Researcher: A lysine stands out on this target, ringed by side chains from a 93-residue minibinder. The target is a transglycosylase SLT domain protein from Alphaproteobacteria.

Target sequence: MPAALIHKVIQRESGYNPAARNGPYYGLMQILPGTAHTMGYSGPARGLLDAGTNLTYGVKYLRGAWLLSHGNYDTAIMWYAKGYYYEARRRGMLDQVGMR

Starting binder: MLSELELVDRVRAFDREHGLNYEQAFEAPEDGPGPEDARQLARFVRVARRAGLSAEERRYVVERIREAAEHIDARDKAAVRRAYFRLARELAR

A model of the two together, with the target as the first chain:
Amino acid sequence: MPAALIHKVIQRESGYNPAARNGPYYGLMQILPGTAHTMGYSGPARGLLDAGTNLTYGVKYLRGAWLLSHGNYDTAIMWYAKGYYYEARRRGMLDQVGMR
Amino acid sequence: MLSELELVDRVRAFDREHGLNYEQAFEAPEDGPGPEDARQLARFVRVARRAGLSAEERRYVVERIREAAEHIDARDKAAVRRAYFRLARELAR
Repeated sequence: MPAALIHKVIQRESGYNPAARNGPYYGLMQILPGTAHTMGYSGPARGLLDAGTNLTYGVKYLRGAWLLSHGNYDTAIMWYAKGYYYEARRRGMLDQVGMR
Repeated sequence: MLSELELVDRVRAFDREHGLNYEQAFEAPEDGPGPEDARQLARFVRVARRAGLSAEERRYVVERIREAAEHIDARDKAAVRRAYFRLARELAR
């Protein structure tokens, strides 16, 4: 997964502000606490305002979006923003995106 | 006609503006949605009907609700499944 994609998502979601809060969305990659939990995070929601923590789980989630995008940046950004559980399920790719 | 990303962004902005969390209804951990998810979605639908999502935004959300509802276990979670389908119908009006 290209580093340039990660940078585009961070810029789009928070403008590189690790303290960004927009409704239920947290931090650099504007991740939902439930999504972070699915990616393996077990801490409190406010812990997602830590840049390192946010990136750890946000990048895991973005990697799944990237796999579904077949190498298309705009498609990966769309899946990251929308959420992709049902699409991954439809494709039989839940294990590959780390969601069972 | 709006792109899917534009629709996603507009509904996320609506969610934030009104202090809602409709995305919780679609996060679908291993066991799928439960009653709390249906209540969150019901709150979103009530606000969306009063404050007004555009027709395109409503269609987008309706399709998401229907997709999620199709995957809710009809035996173990019949009430949650019925609630999701009902909310899709209500928002489609």

How do they meet?

Modeller: All structures and outcomes here are computed, and none is measured. That lysine, target K82, pairs with binder E4 and touches V8, Y60 and R64. The binder's first helix also reaches target R12, E13 and Y25. A binder loop places E27 by target T35 and A28 by Y85, while the fourth helix leans on target Y86. Each step mutates the best design so far, called the reference.

Researcher: True or false: A28→R + P33→G + R75→E would boost predicted affinity.

Modeller: False; it goes down. Binder A28 lies against target Y85 and Y86. Arginine keeps Y85 and hydrogen-bonds to the backbone of target R100, but loses Y86. Bringing two positive side chains together may be costly, though glycine could also loosen the loop. Position 75 has no lasting contact either way.

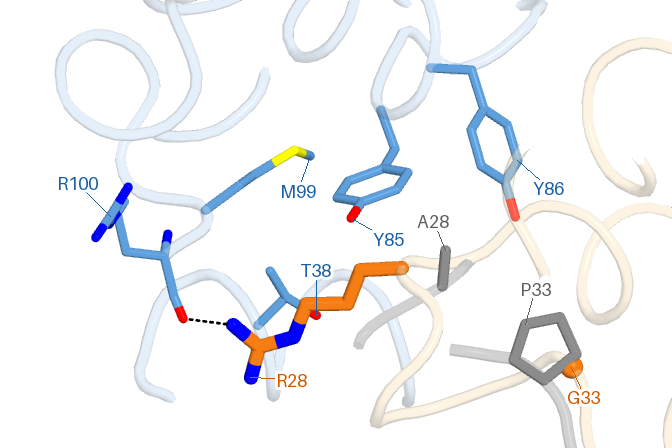
A28→R and P33→G near target Y85, Y86 and R100, with old side chains gray, new ones orange and target residues blue. Throughout, dashed lines are the polar contacts of just the one model drawn; some don't hold up in repeat predictions, and the text doesn't count them.

Researcher: Is F26→L + E27→K + H71→R a predicted improvement over the reference?

Modeller: No, it's a step backward. Binder E27 hydrogen-bonds to target T35, including its backbone. Lysine cannot accept such bonds, and reaches the backbone of target A81 instead. Binder R71 also loses histidine's contact with target R89, and L26 no longer grazes the tyrosines, so the blame may be shared.

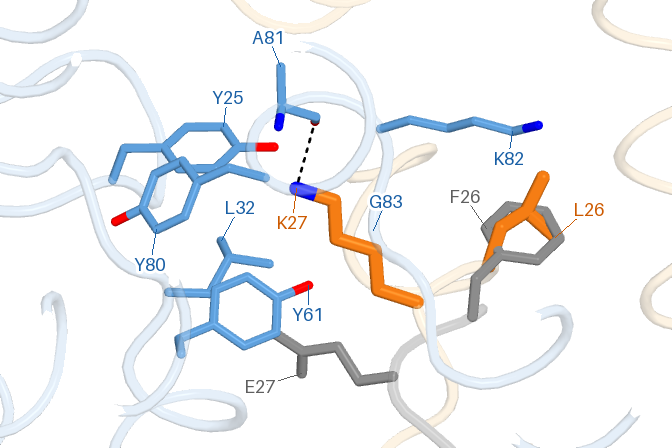
E27→K and F26→L near target L32, A81 and K82.

Researcher: Is N21→H + E30→L expected to enhance or reduce affinity?

Modeller: Neither, so the reference stays. Binder N21 rests on target P24, which histidine only brushes, and L30 gains just a glancing touch of target M99. Both loop positions seem peripheral.

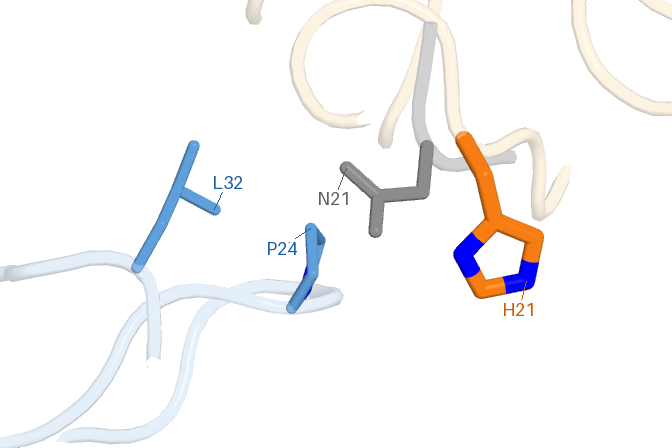
N21→H beside target P24 and L32.

Researcher: Does E27→D + Y60→N + R64→L give a predicted gain of affinity?

Modeller: No, a large loss. The model cannot place this binder reliably, so its new contacts are unknown. Aspartate keeps the charge of binder E27 but may be too short to reach target T35. The other mutations replace fourth-helix side chains that cover target K82.

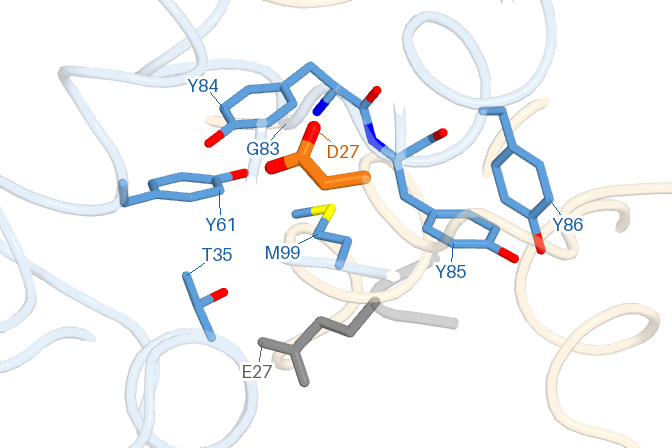
E27→D overlaid on the reference pose, near target T35, Y85 and Y86.

Researcher: What is the expected affinity change for V8→K + E27→K + E67→Q?

Modeller: A large decrease, again without a dependable pose. Binder V8 sits against target A81 and K82, where another lysine could be repelled. The glutamate that bonds to target T35 also goes, and binder position 67, beside target Y86, loses its charge.

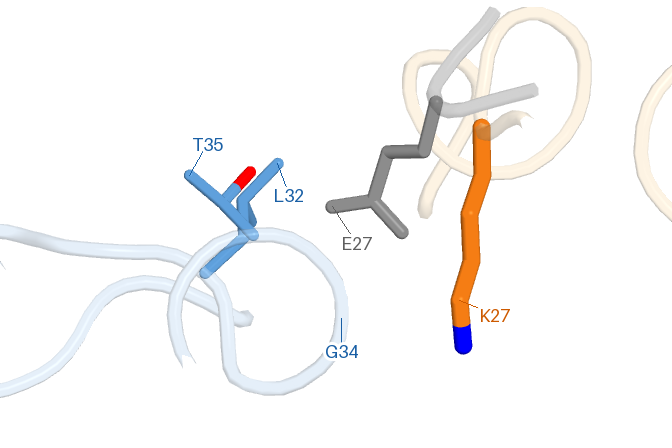
E27→K overlaid on the reference pose, near target L32, G34 and T35.

Researcher: Is V8→Q + A28→R predicted to bind more strongly?

Modeller: No, it appears to bind more weakly. Binder Q8 keeps valine's contacts and adds a hydrogen bond to the backbone of target A81. But R28 hardly reaches target Y85, and neighboring binder E27 loses target L32, G34 and the T35 backbone. The disturbed loop may outweigh the new bond.

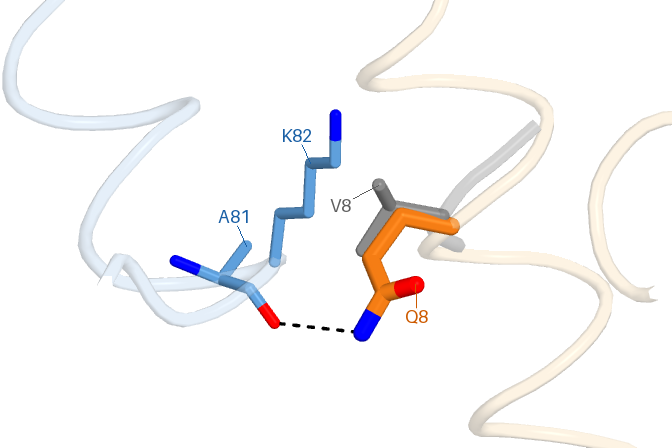
V8→Q against target A81 and K82.

Researcher: True or false: E27→R + A68→V would raise predicted affinity.

Modeller: False; it falls. Binder V68 touches target Y86 just as alanine does, whereas R27 keeps none of glutamate's contacts. Losing the hydrogen bonds to target T35 is the likelier cause, although binder A28 also slips off Y86.

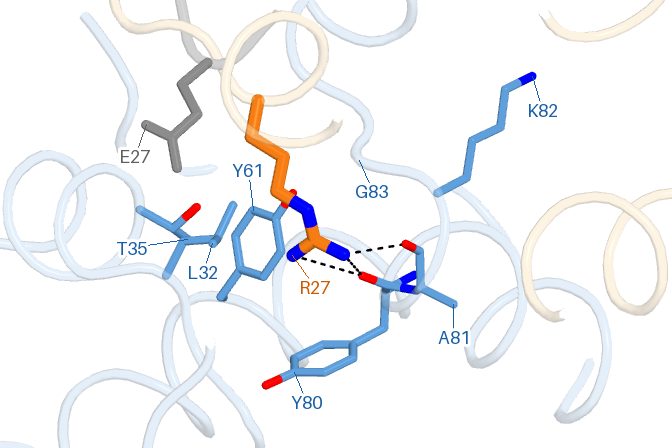
E27→R near target L32, T35 and K82.

Researcher: Does L20→V + A28→M + A68→L improve on the reference in the predictions?

Modeller: No, it's a long step backward. Binder M28 trades target Y86 for M99, L68 stays on Y86, and V20 loses a faint contact with target P24. Meanwhile binder E27 loses its bond to the T35 backbone, and E67 leaves Y86. The extra bulk may displace neighboring contacts.

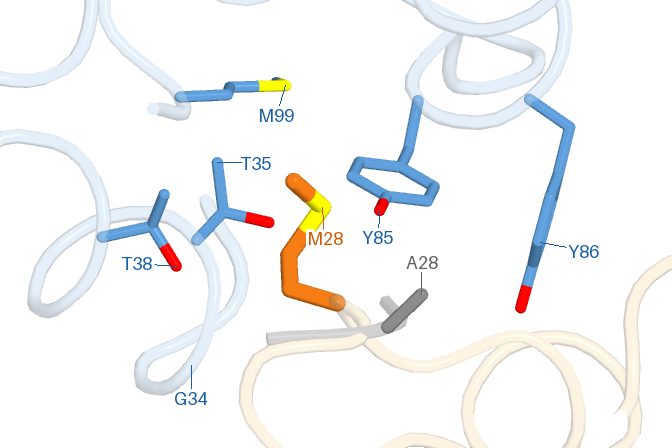
A28→M near target T35, Y85 and M99.

Researcher: Would you expect R16→L + H71→L to enhance or reduce affinity?

Modeller: To enhance it, so this becomes the reference. Binder L16 keeps arginine's contact with target N22 and adds Y25. L71 stays on target Y86, and its backbone now hydrogen-bonds to target R89. Leucine plausibly suits these aromatic surfaces, and removing an arginine may help against a positively charged site. Neither mutation can be credited alone.

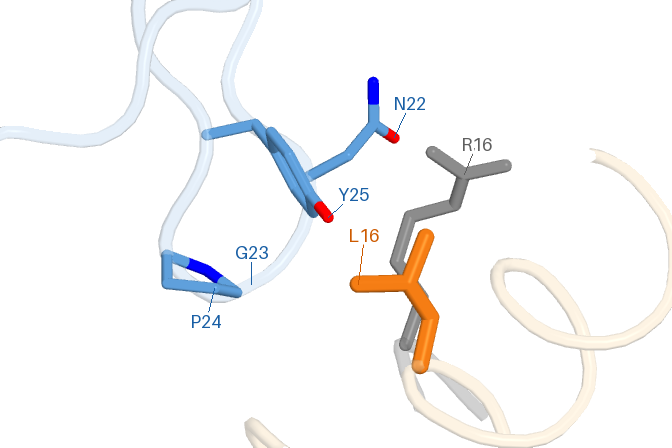
R16→L beside target N22, P24 and Y25.

Researcher: Is E4→L + F26→W a predicted gain in affinity?

Modeller: No, it reduces affinity sharply. Binder L4 still touches target M78 but cannot form glutamate's salt bridge with K82. W26 merely skims target Y86, so its larger ring adds little. The missing charge pair is the most evident explanation.

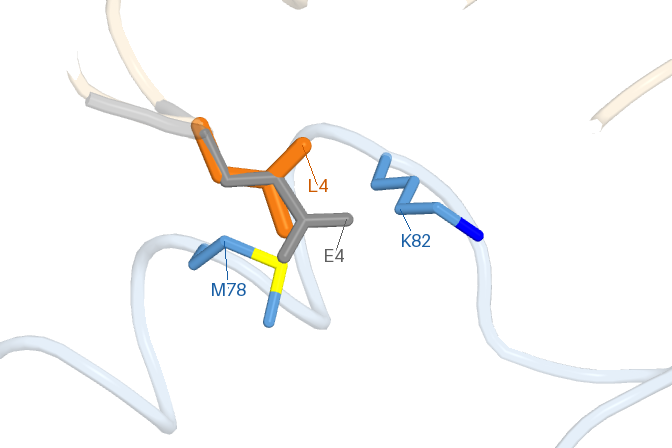
E4→L beside target M78 and K82.

Researcher: What affinity change is expected from P33→D + Y60→Q?

Modeller: A steep decrease, with no trustworthy pose. In the reference, binder Y60 lies against target K82, and P33 only grazes Y86. Losing the aromatic ring or proline's stiffness could matter, but those modest contacts don't explain so large a drop.

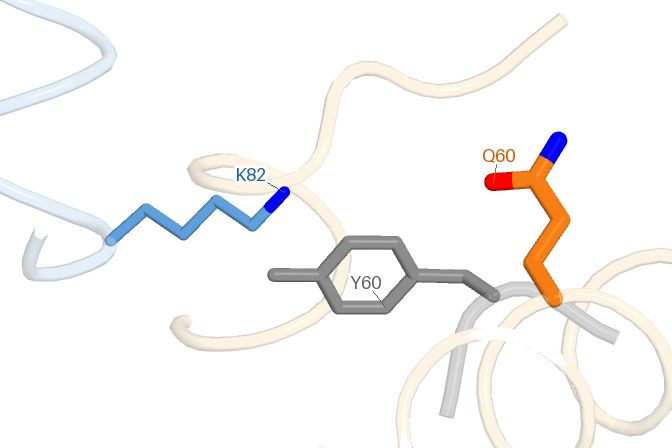
Y60→Q overlaid on the reference pose, beside target K82.

Researcher: Is E4→Y + L16→M + E27→V predicted to bind more tightly?

Modeller: No, far more weakly. Binder M16 preserves leucine's contacts with target N22 and Y25. However, Y4 replaces the salt bridge to target K82 with a hydrogen bond, and V27 touches target G34 without bonding to T35. The two lost glutamates probably account for much of the decline.

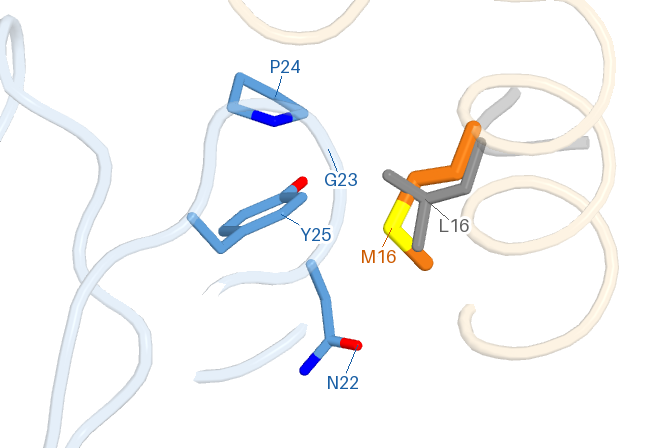
L16→M beside target N22 and Y25.

Researcher: True or false: E4→Y + V8→A + I72→Y would boost computed affinity.

Modeller: False; it drops steeply, and the binder's placement is uncertain. Target K82 loses its acidic partner, while alanine offers less surface than valine to target A81 and K82. Binder I72 has no stable target contact in the reference, so its part is unclear.

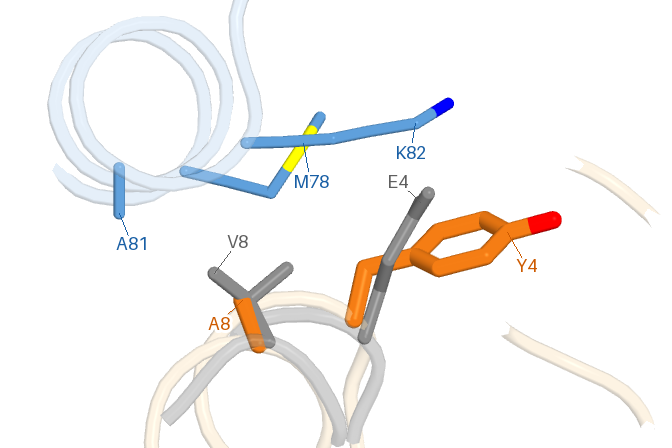
E4→Y and V8→A near target M78, A81 and K82.

Researcher: Is L5→Q + V8→Q + L16→F a modelled improvement?

Modeller: No, a major setback with no reliable pose. Binder L5 normally touches target R12 and M78, and V8 touches A81 and K82. Making both polar may weaken the first helix's hydrophobic face. Phenylalanine could also crowd target N22 and Y25.

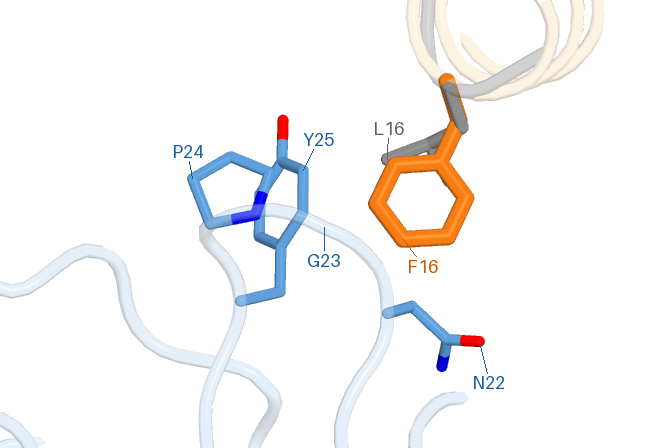
L16→F overlaid on the reference pose, near target N22 and Y25.

Researcher: Is R12→Y + N21→H + A28→L expected to be enhancing or reducing?

Modeller: Strongly reducing, and no pose emerges clearly. Binder R12 lies near the target's own R12, but also forms a salt bridge with target E13 that tyrosine cannot make. Leucine adds bulk beside target Y85. N21→H appears in the earlier neutral pair, making it the least likely cause.

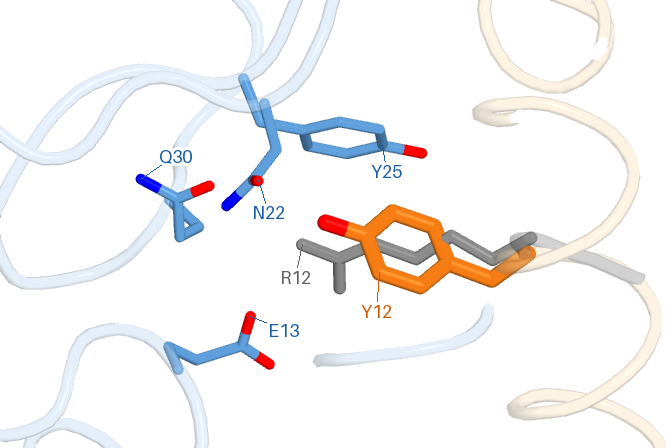
R12→Y overlaid on the reference pose, near target E13, N22 and Y25.

Researcher: Does V8→P + L16→V + L71→I bring a predicted affinity gain?

Modeller: No, affinity falls a long way, and the pose is unresolved. Proline may break the binder's first helix where it meets target A81 and K82. Valine and isoleucine branch close to the backbone, and may fit target Y25 and Y86 less well than the leucines do.

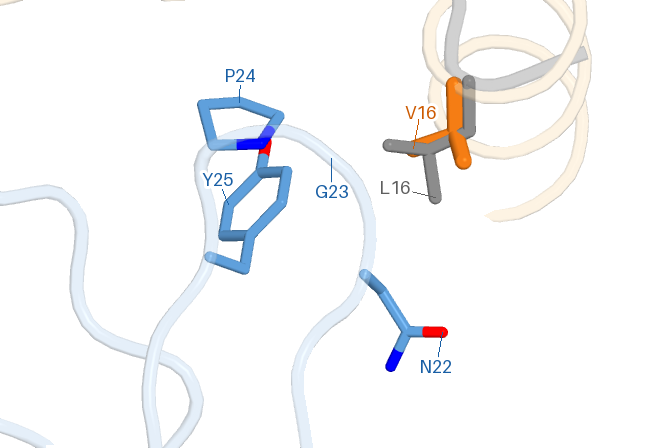
L16→V overlaid on the reference pose, near target N22 and Y25.

Researcher: What is the expected affinity change for N21→Q + E23→F + A28→D?

Modeller: A large increase, making this the reference. Binder D28 keeps alanine's contact with target Y85, adds T38 and M99, and forms a salt bridge with R100. A short acid seems to suit a spot where the variants carrying arginine, methionine or leucine fare badly. Binder F23 settles against target K82, which glutamate only brushes, while Y60 and R64 stop packing there. Q21 lets go of target P24. The new charge pair and ring contact may both contribute.

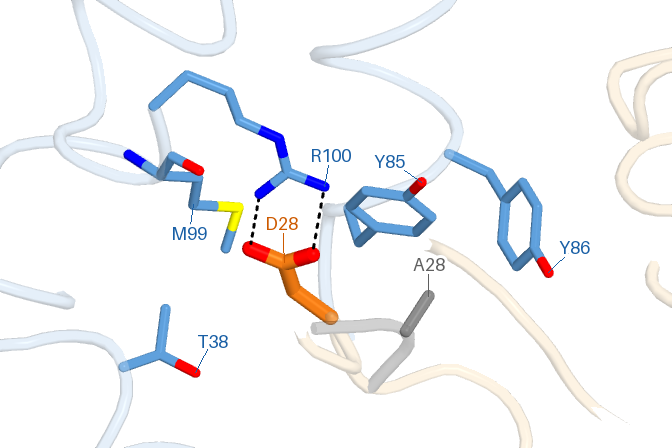
A28→D among target T38, Y85, M99 and R100.

Researcher: Which design comes out best overall?

Modeller: That one, carrying R16→L + H71→L and N21→Q + E23→F + A28→D. It has a confidently modelled interface and is predicted to bind far better than the start.

Final binder: MLSELELVDRVRAFDLEHGLQYFQAFEDPEDGPGPEDARQLARFVRVARRAGLSAEERRYVVERIREAAELIDARDKAAVRRAYFRLARELAR

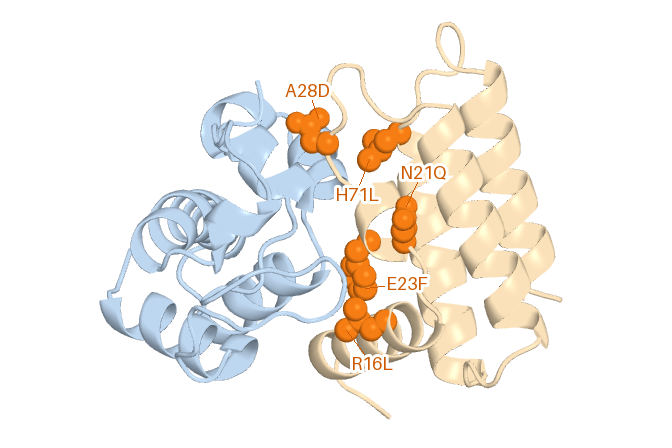
The final complex, with the target pale blue, the binder pale orange and side chains that differ from the start as orange spheres.

Researcher: What does this target want from a binder?

Modeller: The predictions favor acids facing its positive residues: binder E4 at target K82, D9 at R12 and D28 at R100. Binder R12 supplies the opposite charge for target E13. They also favor glutamate at binder position 27 for hydrogen bonding to target T35, since every variant that replaces it does worse.

Around those polar contacts, they favor nonpolar packing: binder L5 by target I77, V8 and F23 against K82, L16 on Y25, and A68 and L71 on Y86.

They disfavor removing the acid at binder position 4, positive charge at 8, 27 or 28, bulky hydrophobes at 28, and proline within the first helix. Because the mutations come in groups, each single-position preference remains an inference.